Fitting an antibody to a bacterial glutaredoxin

The site on this bacterial glutaredoxin poses a mixed chemical problem. An exposed tyrosine and proline lie among polar and charged side chains where a loop meets a helix, so a binder must cover nonpolar rings without stripping nearby charges of water and leaving them unpaired.

Target sequence: MKPVKVYSKSYCPFCHKAIQLLEEKNINVEIIDITGDEDRMMTLSSETNCDTVPQIFIGDDFIGGCDELMALEETGELEKLLEG

Starting antibody Fv: VH: EVQLLESGGGLVRPGGSLRLSCAASEFTLDDYWLVWVRQAPGKGLEWVSAIYDDDTLIYYADSVKSRFTISRDNSKNTLYLQMNSLRAEDTAVYYCARFNPDDDERFELWGRGTLVTVSS VL: QSVLTQPPSVSAAPGQKVAVSCSGSSSNSGVLAISWYQQLPGTAPKLLIYDNNKRQSGIPDRFSGSKSGTSATLGITGLQTGDEADYYCGTFDLRIASSVFGGGTRLTVL

Co-folded model of the target and the binder:
């Protein structure tokens, strides 16, 4: 299984929703705290073209946020990404 | 003025029911994350329930799960807490609060609270 | 699950300073940041500090917050009699999607 990283801030229900799905699939999730770290958030956003949390990576691949993760689950593609 | 106002508290016997209301003035509830927090007499704050974003993200504290139901009616701009099978340990002042999910400064607004007393 | 521990009380004279501590558990991997609330007698809580060290709009700069590891601190300088209140630390635990509050600290200004 590929490693999964979730960039998060404090008080983020959508981060919880993403983490919950992944953990229900027995995936260990590394939570990366960017609360109050504007420089790190700007760097992340420049790489992903996304300025919100969660930002989710499977291996080195940026998957998107919570909506994108849920869409992958609904189509059955999420498990393929985790295994490949 | 921008405010939240709780109502519906009162005295009820164990096993009874109450519905709390939290009316919003001068802002629209559906733009905010909404929570209920309670405080038993002489005790600290205890989170009870929340609606985050739309109605797909609804959570309850374990102590109230299956007995309490949070909901909102956007046409009345009002948040509700339906409380069933009430117990003495549910006695508390109940506050509603909002959070702005998109604001870096996190503007929080709390209502004044409404007292629920569960007693024989 | 997250537990936030606060001393039950602190006190100091007017004009002095105090620190209010808030200790978490090292097993709280879903707890990222601490907020602080003031509750004056007979009133609803009011947010003072969020994201560990950011002051809410309208809060004077004599209130400050910090966090190191699992410990957070609310600092209050230039104490006034009007600061006499209960102070709560709080957080949102990402793994259970719930807010968690400390037990509260009663500040007495003598």
């Amino acid at each position: 299984m590929k490693p999964v990283k979730v960039y998060s801030k404090s008080y983020c229900p959508f981060c919880h929703k993403a983490i919950q799905l992944l953990e229900e699939k027995n995936i260990n999730v590394e939570i990366i705290d960017i609360t109050g770290d504007e420089d790190r958030m700007m760097t992340l956003s420049s790489e992903t073209n996304c300025d919100t949390v969660p930002q989710i990576f499977i291996g080195d691949d940026f998957i998107g946020g919570c909506d994108e993760l849920m869409a992958l689950e609904e189509t059955g593609e999420l498990e393929k990404l985790l295994e490949g | 003025e921008v405010q939240l106002l709780e109502s519906g508290g009162g005295l009820v016997r164990p096993g009874g029911s109450l519905r709390l209301s939290c009316a919003a003035s001068e802002f629209t509830l559906d733009d905010y994350w909404l929570v209920w927090v309670r405080q038993a007499p002489g005790k600290g704050l205890e989170w009870v329930s929340a609606i985050y974003d739309d109605d797909t993200l609804i959570y309850y504290a374990d102590s109230v799960k299956s007995r309490f139901t949070i909901s909102r009616d956007n046409s009345k701009n009002t948040l509700y807490l339906q409380m069933n099978s009430l117990r003495a340990e549910d006695t508390a002042v109940y506050y509603c609060a909002r959070f702005n999910p998109d604001d870096d400064e996190r503007f929080e607004l709390w209502g004044r609270g409404t007292l629920v007393t569960v007693s024989s | 699950q997250s537990v936030l521990t606060q001393p039950p009380s602190v006190s100091a004279a007017p004009g002095q300073k105090v620190a209010v501590s808030c200790s978490g558990s090292s097993s709280n991997s879903g707890v990222l940041a601490i907020s602080w609330y003031q509750q004056l007698p007979g009133t609803a809580p009011k947010l003072l500090i969020y994201d560990n060290n950011k002051r809410q709009s309208g809060i004077p700069d004599r209130f400050s917050g910090s966090k190191s590891g699992t410990s957070a601190t609310l600092g209050i300088t230039g104490l006034q009699t009007g600061d006499e209140a209960d102070y709560y630390c709080g957080t949102f635990d990402l793994r259970i999607a719930s807010s968690v509050f400390g037990g509260g600290t009663r500040l007495t200004v003598l």

All structures and outcomes here are computed, and none has been checked by experiment. H: and L: mark the antibody's heavy and light chains, and residues without a prefix belong to the target. Numbering is sequential along each chain. Each step mutates the baseline, the best design so far.

Step 1. What does H:F99A + L:F92I do?

Result: The pair is expected to hurt greatly. In the baseline, H:F99 in CDR-H3 rests against Y11, while L:F92 in CDR-L3 covers Y11, C12 and P13. The variant cannot be placed reliably, so its contacts are unknown, but removing both rings plausibly leaves Y11 poorly supported.

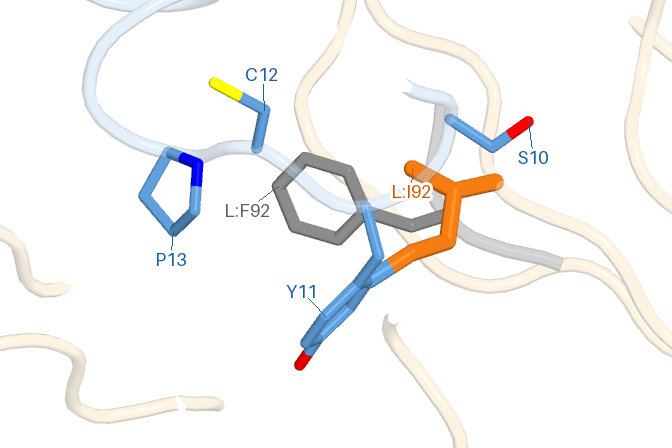
L:F92I near S10, Y11, C12 and P13, with the old side chain gray, the new one orange and target residues blue. In every panel, a dashed line is a polar contact in that particular model; the description keeps to bonds found in a majority of the models.

Step 2. How does H:L57I + H:F99L fare?

Result: It is computed to be strongly unfavorable. H:L57 in CDR-H2 originally meets F14, and H:F99 meets Y11. No dependable complex emerges, which suggests that shape matters at one or both positions even when the side chains stay hydrophobic.

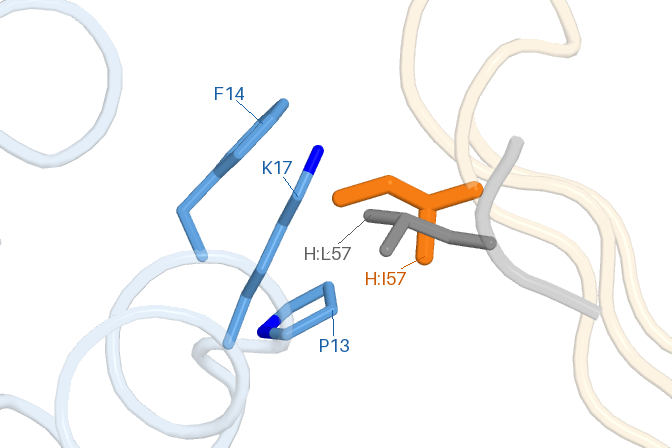
H:L57I with P13, F14 and K17.

Step 3. What follows from L:S29Y + L:L94P?

Result: These mutations are expected to hurt badly. L:S29 in CDR-L1 only grazes I31, whereas L:L94 in CDR-L3 contacts C12 and makes a backbone hydrogen bond to H16. Proline could distort that loop, or tyrosine could crowd the interface, but the variant's placement is too uncertain to tell.

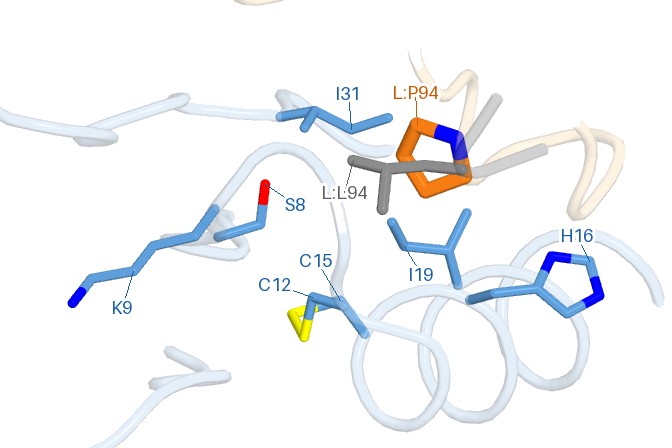
L:L94P with C12, H16, I19 and I31.

Step 4. What happens with H:Y52L + H:Y59S?

Result: The change is computed to be highly unfavorable. These CDR-H2 tyrosines lie against the target helix, H:Y52 on P13 and H:Y59 on H16. Smaller side chains probably offer it less surface, though there is no trustworthy model of their contacts.

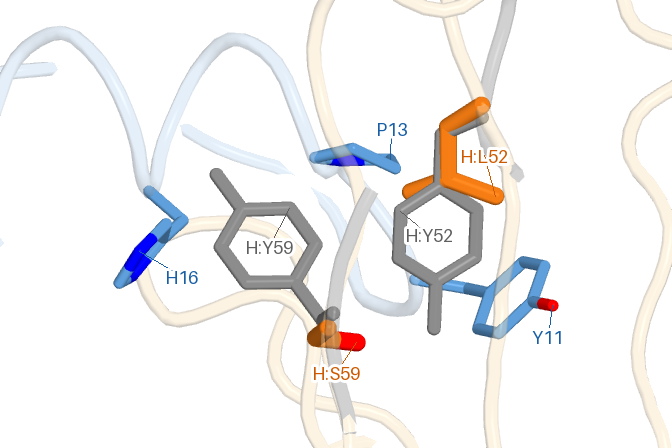
H:Y52L + H:Y59S laid onto the baseline pose, with Y11, P13 and H16.

Step 5. How does H:Y52A + H:F99M compare?

Result: It is expected to hurt severely. The rings facing P13 and Y11 are both removed, and no clear binding arrangement is found. Alanine may be too short, and flexible methionine may be a poor substitute for a flat ring.

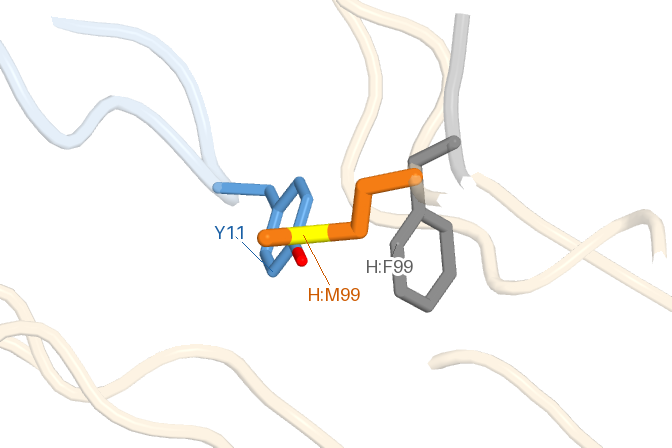
H:F99M laid onto the baseline pose, beside Y11.

Step 6. What is the effect of H:Y52L + H:Y59G?

Result: This pair is computed to be very unfavorable. The tyrosines on P13 and H16 are gone, and the complex again has no reliable geometry. Steps 4 and 6 share both H:Y52L and the loss of the H:Y59 ring, so neither change can take the blame alone.

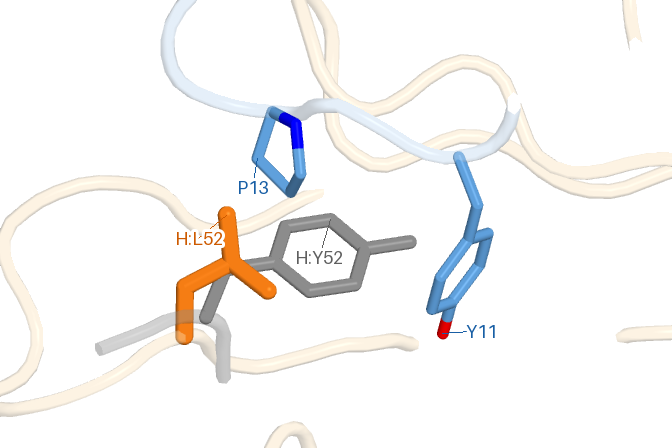
H:Y52L laid onto the baseline pose, beside Y11 and P13.

Step 7. What comes of H:Y52R + L:L32I?

Result: Together they are expected to hurt a great deal. Arginine puts a charge where a ring meets P13, and isoleucine reshapes a CDR-L1 side chain fitted against S8, K9, S10, I31 and D33. Either could spoil the fit, and the new contacts cannot be assigned. The starting design remains the baseline.

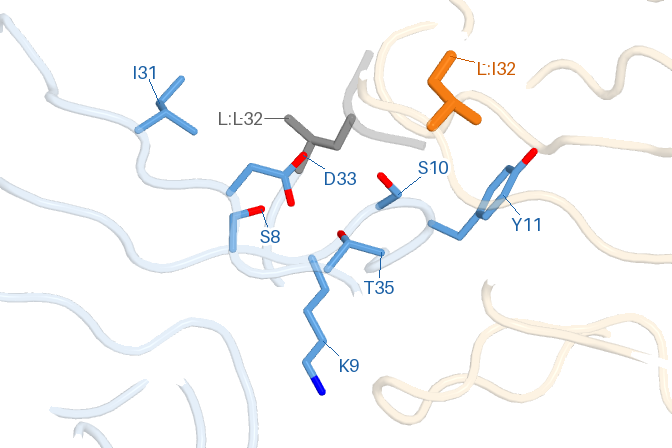
L:L32I with S8, K9, S10, I31 and D33.

Step 8. What does H:P101T + L:I96L do?

Result: The pair is expected to help and becomes the baseline. H:P101 in CDR-H3 has no lasting target contact, but threonine lies against P13. L:L96 in CDR-L3 skims H16 just as isoleucine does.

The antibody also shifts. H:D103 gains a salt bridge to K9 and L:R95 settles against E23, while H:D53 leaves F14 and L:F92 leaves C12 and P13. Removing proline may let CDR-H3 adjust, although the two mutations are not tested separately.

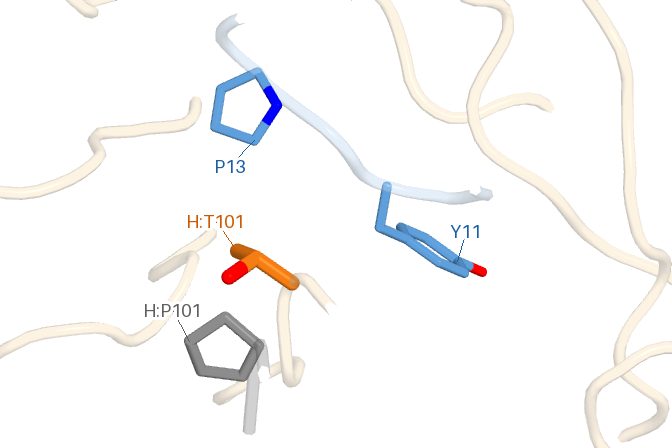
H:P101T with Y11 and P13, the old binder laid onto the new pose.

Step 9. How does L:A33T + L:R95M fare?

Result: It is computed to be unfavorable. L:R95 in CDR-L3 contacts I31, forms a salt bridge with E23 and hydrogen-bonds to the V29 backbone. Methionine trades these for contact with I19. In CDR-L1, L:T33 stays against T35 but loses alanine's backbone hydrogen bond to S10. Packing is both gained and lost elsewhere, and the missing polar bonds are a likely cost.

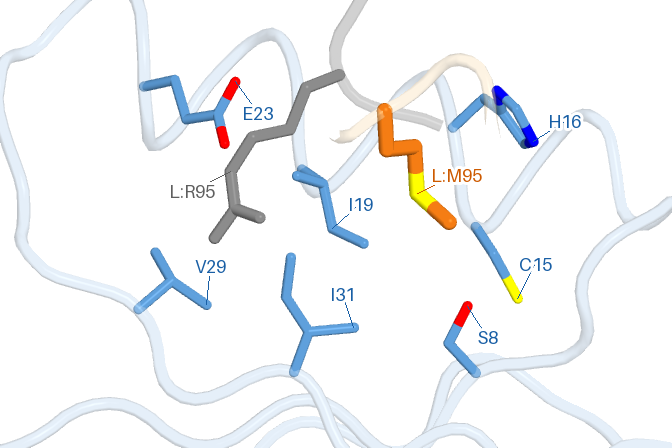
L:R95M with I19, E23, V29 and I31.

Step 10. What happens with H:D103Y + L:G30M?

Result: The change is expected to hurt. In CDR-H3, tyrosine lies against K9 and C12 but gives up aspartate's salt bridge to K9. In CDR-L1, methionine loses glycine's faint contact with I31. The lost charge pair is one possible cause, but altering the flexible glycine could matter as much or more.

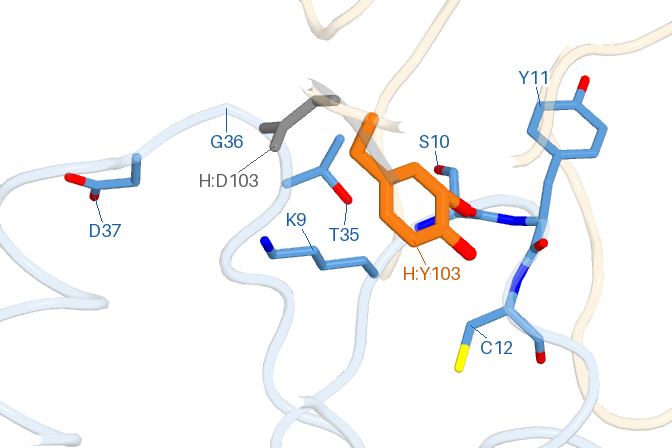
H:D103Y with K9, Y11 and C12.

Step 11. What follows from H:Y52D + L:F92Q?

Result: This combination is computed to be unfavorable. Aspartate only brushes P13 and K17, whereas tyrosine sits against P13. Glutamine keeps the contact of L:F92 with Y11. As the antibody moves, H:L57 gains P13 and H16, but H:W33 loses P13 and L:A97 loses H16. A short, charged side chain seems a poor cover for proline.

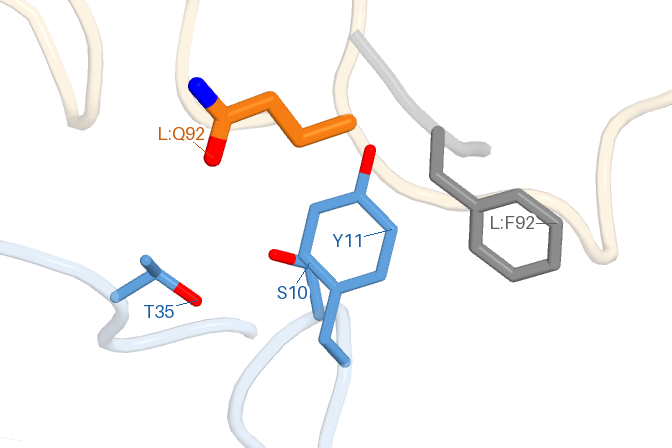
L:F92Q with S10, Y11 and T35, the old binder laid onto the new pose.

Step 12. What is the effect of L:G30P + L:T91A?

Result: It is expected to hurt. L:G30 loses its glancing contact with I31, as L:T91 in CDR-L3 does with Y11. Such small losses do not explain the outcome, and altered loop shape is one possibility.

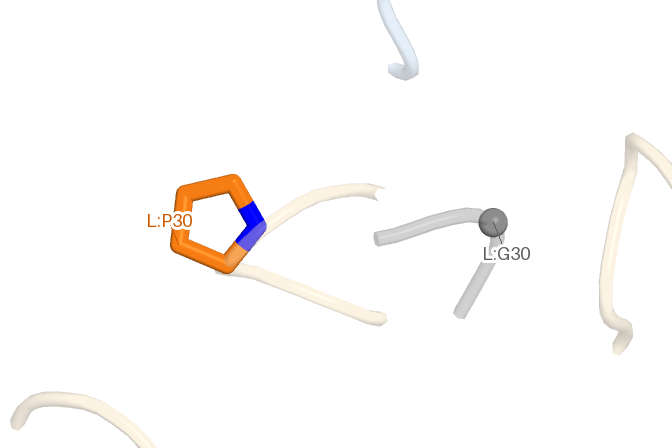
L:G30P, the old binder laid onto the new pose, with no target residue near enough to draw.

Step 13. How does L:V31D + L:F92W compare?

Result: It is computed to be favorable, and both mutations are carried forward. L:W92 keeps phenylalanine's contact with Y11, extends to S10 and hydrogen-bonds to H16. L:D31 in CDR-L1 just reaches D33, where valine has no stable contact.

Elsewhere, H:D53 forms a salt bridge with K17, H:T56 makes a backbone hydrogen bond to Q20, and H:L57 meets P13. Packing is lost between H:W33 and P13, H:Y59 and H16, and L:L32 and D33. Tryptophan's broad ring and NH donor plausibly suit this partly polar patch, though its contribution is not isolated.

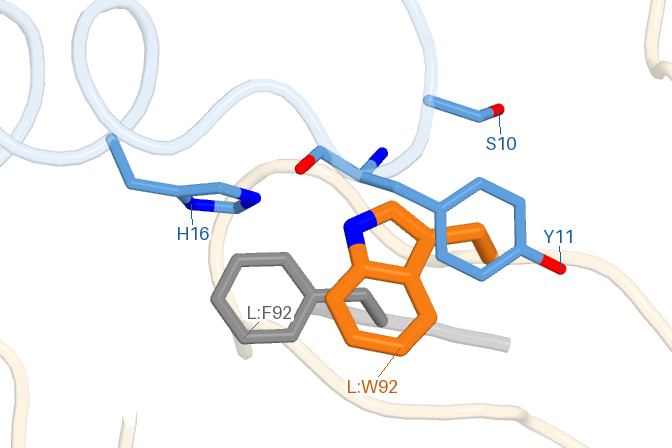
L:F92W with S10, Y11 and H16.

Step 14. What comes of H:Y52W + L:A97K?

Result: These mutations are expected to help, and they join the baseline. Tryptophan preserves an aromatic face against P13, while lysine in CDR-L3 exchanges alanine's contact with H16 for a salt bridge to E23. H:D54 takes over the K17 bridge from H:D53. H:Y59 drops a hydrogen bond to Q20 and gains both packing and a hydrogen bond with H16, and H:D103 loses packing against K9 but keeps its salt bridge. The larger ring and the new charge pair may both contribute.

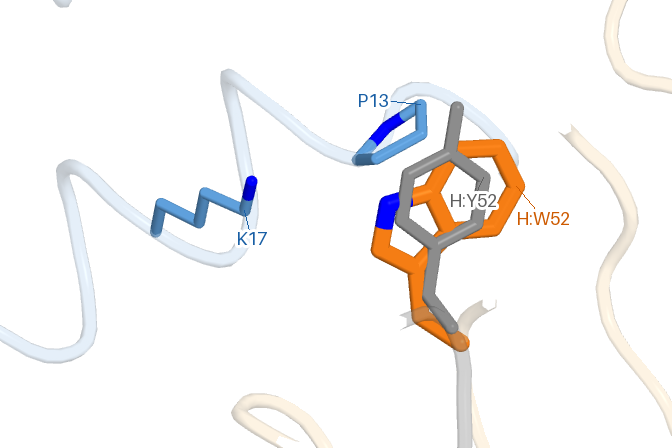
H:Y52W with P13 and K17.

Step 15. What does H:T56S + L:L94I do?

Result: The pair is computed to be about neutral. Serine in CDR-H2 retains the backbone hydrogen bond to Q20, which apparently does not need threonine's methyl group. Isoleucine keeps leucine's contacts with H16 and I31 and swaps S10 for C15, I19 and D33, with no clear benefit. The baseline is unchanged.

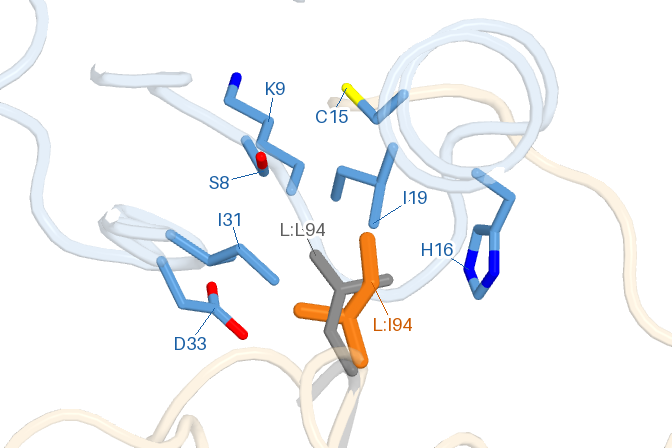
L:L94I with C15, H16, I19, I31 and D33.

Step 16. How does H:D103P + H:E105N fare?

Result: It is expected neither to help nor to hurt appreciably, and is not kept. Proline loses the K9 salt bridge and finds no other partner. Nearby in CDR-H3, neither H:E105 nor its replacement holds a target contact. The bridge therefore seems dispensable here, which cautions against blaming step 10 on its loss alone.

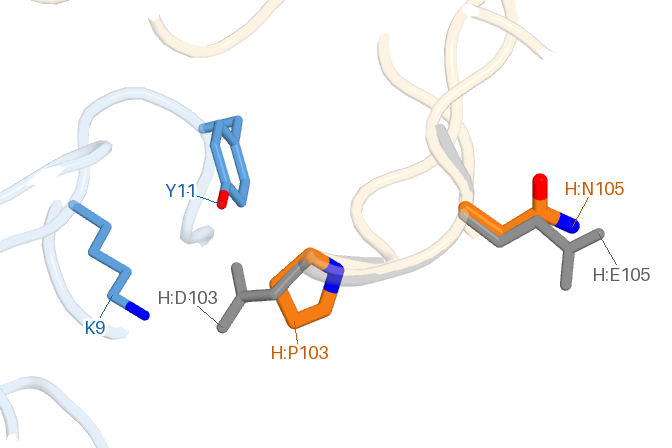
H:D103P + H:E105N with K9 and Y11.

The best design is the baseline from step 14, carrying H:Y52W + H:P101T + L:V31D + L:F92W + L:I96L + L:A97K. Its interface is modelled with confidence and computed to be far more favorable than the starting one.

Final sequence: VH: EVQLLESGGGLVRPGGSLRLSCAASEFTLDDYWLVWVRQAPGKGLEWVSAIWDDDTLIYYADSVKSRFTISRDNSKNTLYLQMNSLRAEDTAVYYCARFNTDDDERFELWGRGTLVTVSS VL: QSVLTQPPSVSAAPGQKVAVSCSGSSSNSGDLAISWYQQLPGTAPKLLIYDNNKRQSGIPDRFSGSKSGTSATLGITGLQTGDEADYYCGTWDLRLKSSVFGGGTRLTVL

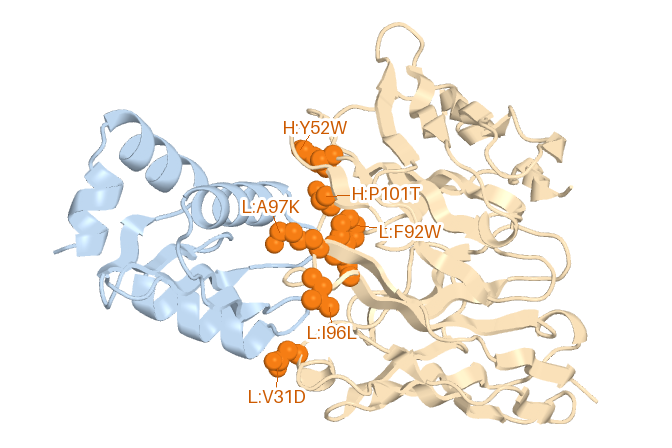
The whole final complex, with the target pale blue, the binder pale orange and side chains that differ from the start as orange spheres.

The predictions favor aromatic cover for Y11, P13 and H16: tryptophan at H:52 against P13, tryptophan at L:92 across S10, Y11 and H16, and tyrosine at H:59 against H16. Around them, H:W33 hydrogen-bonds to the Y11 backbone, compact H:T101 meets Y11 and P13, H:L57 lies along the helix, and a branched hydrophobic residue at L:94 spans H16 and I31.

At the rim, they favor complementary charges, with H:D54 facing K17, L:K97 facing E23 and L:K54 facing E38. The backbone bond from H:56 to Q20 accepts threonine or serine, and the bridge from H:D103 to K9 looks optional.

The predictions disfavor variants that remove the ring at H:52, H:59, H:99 or L:92, replace L:R95 or L:G30, or put proline at L:94. Because every mutation is tested with a partner, each of these single-position preferences remains an inference.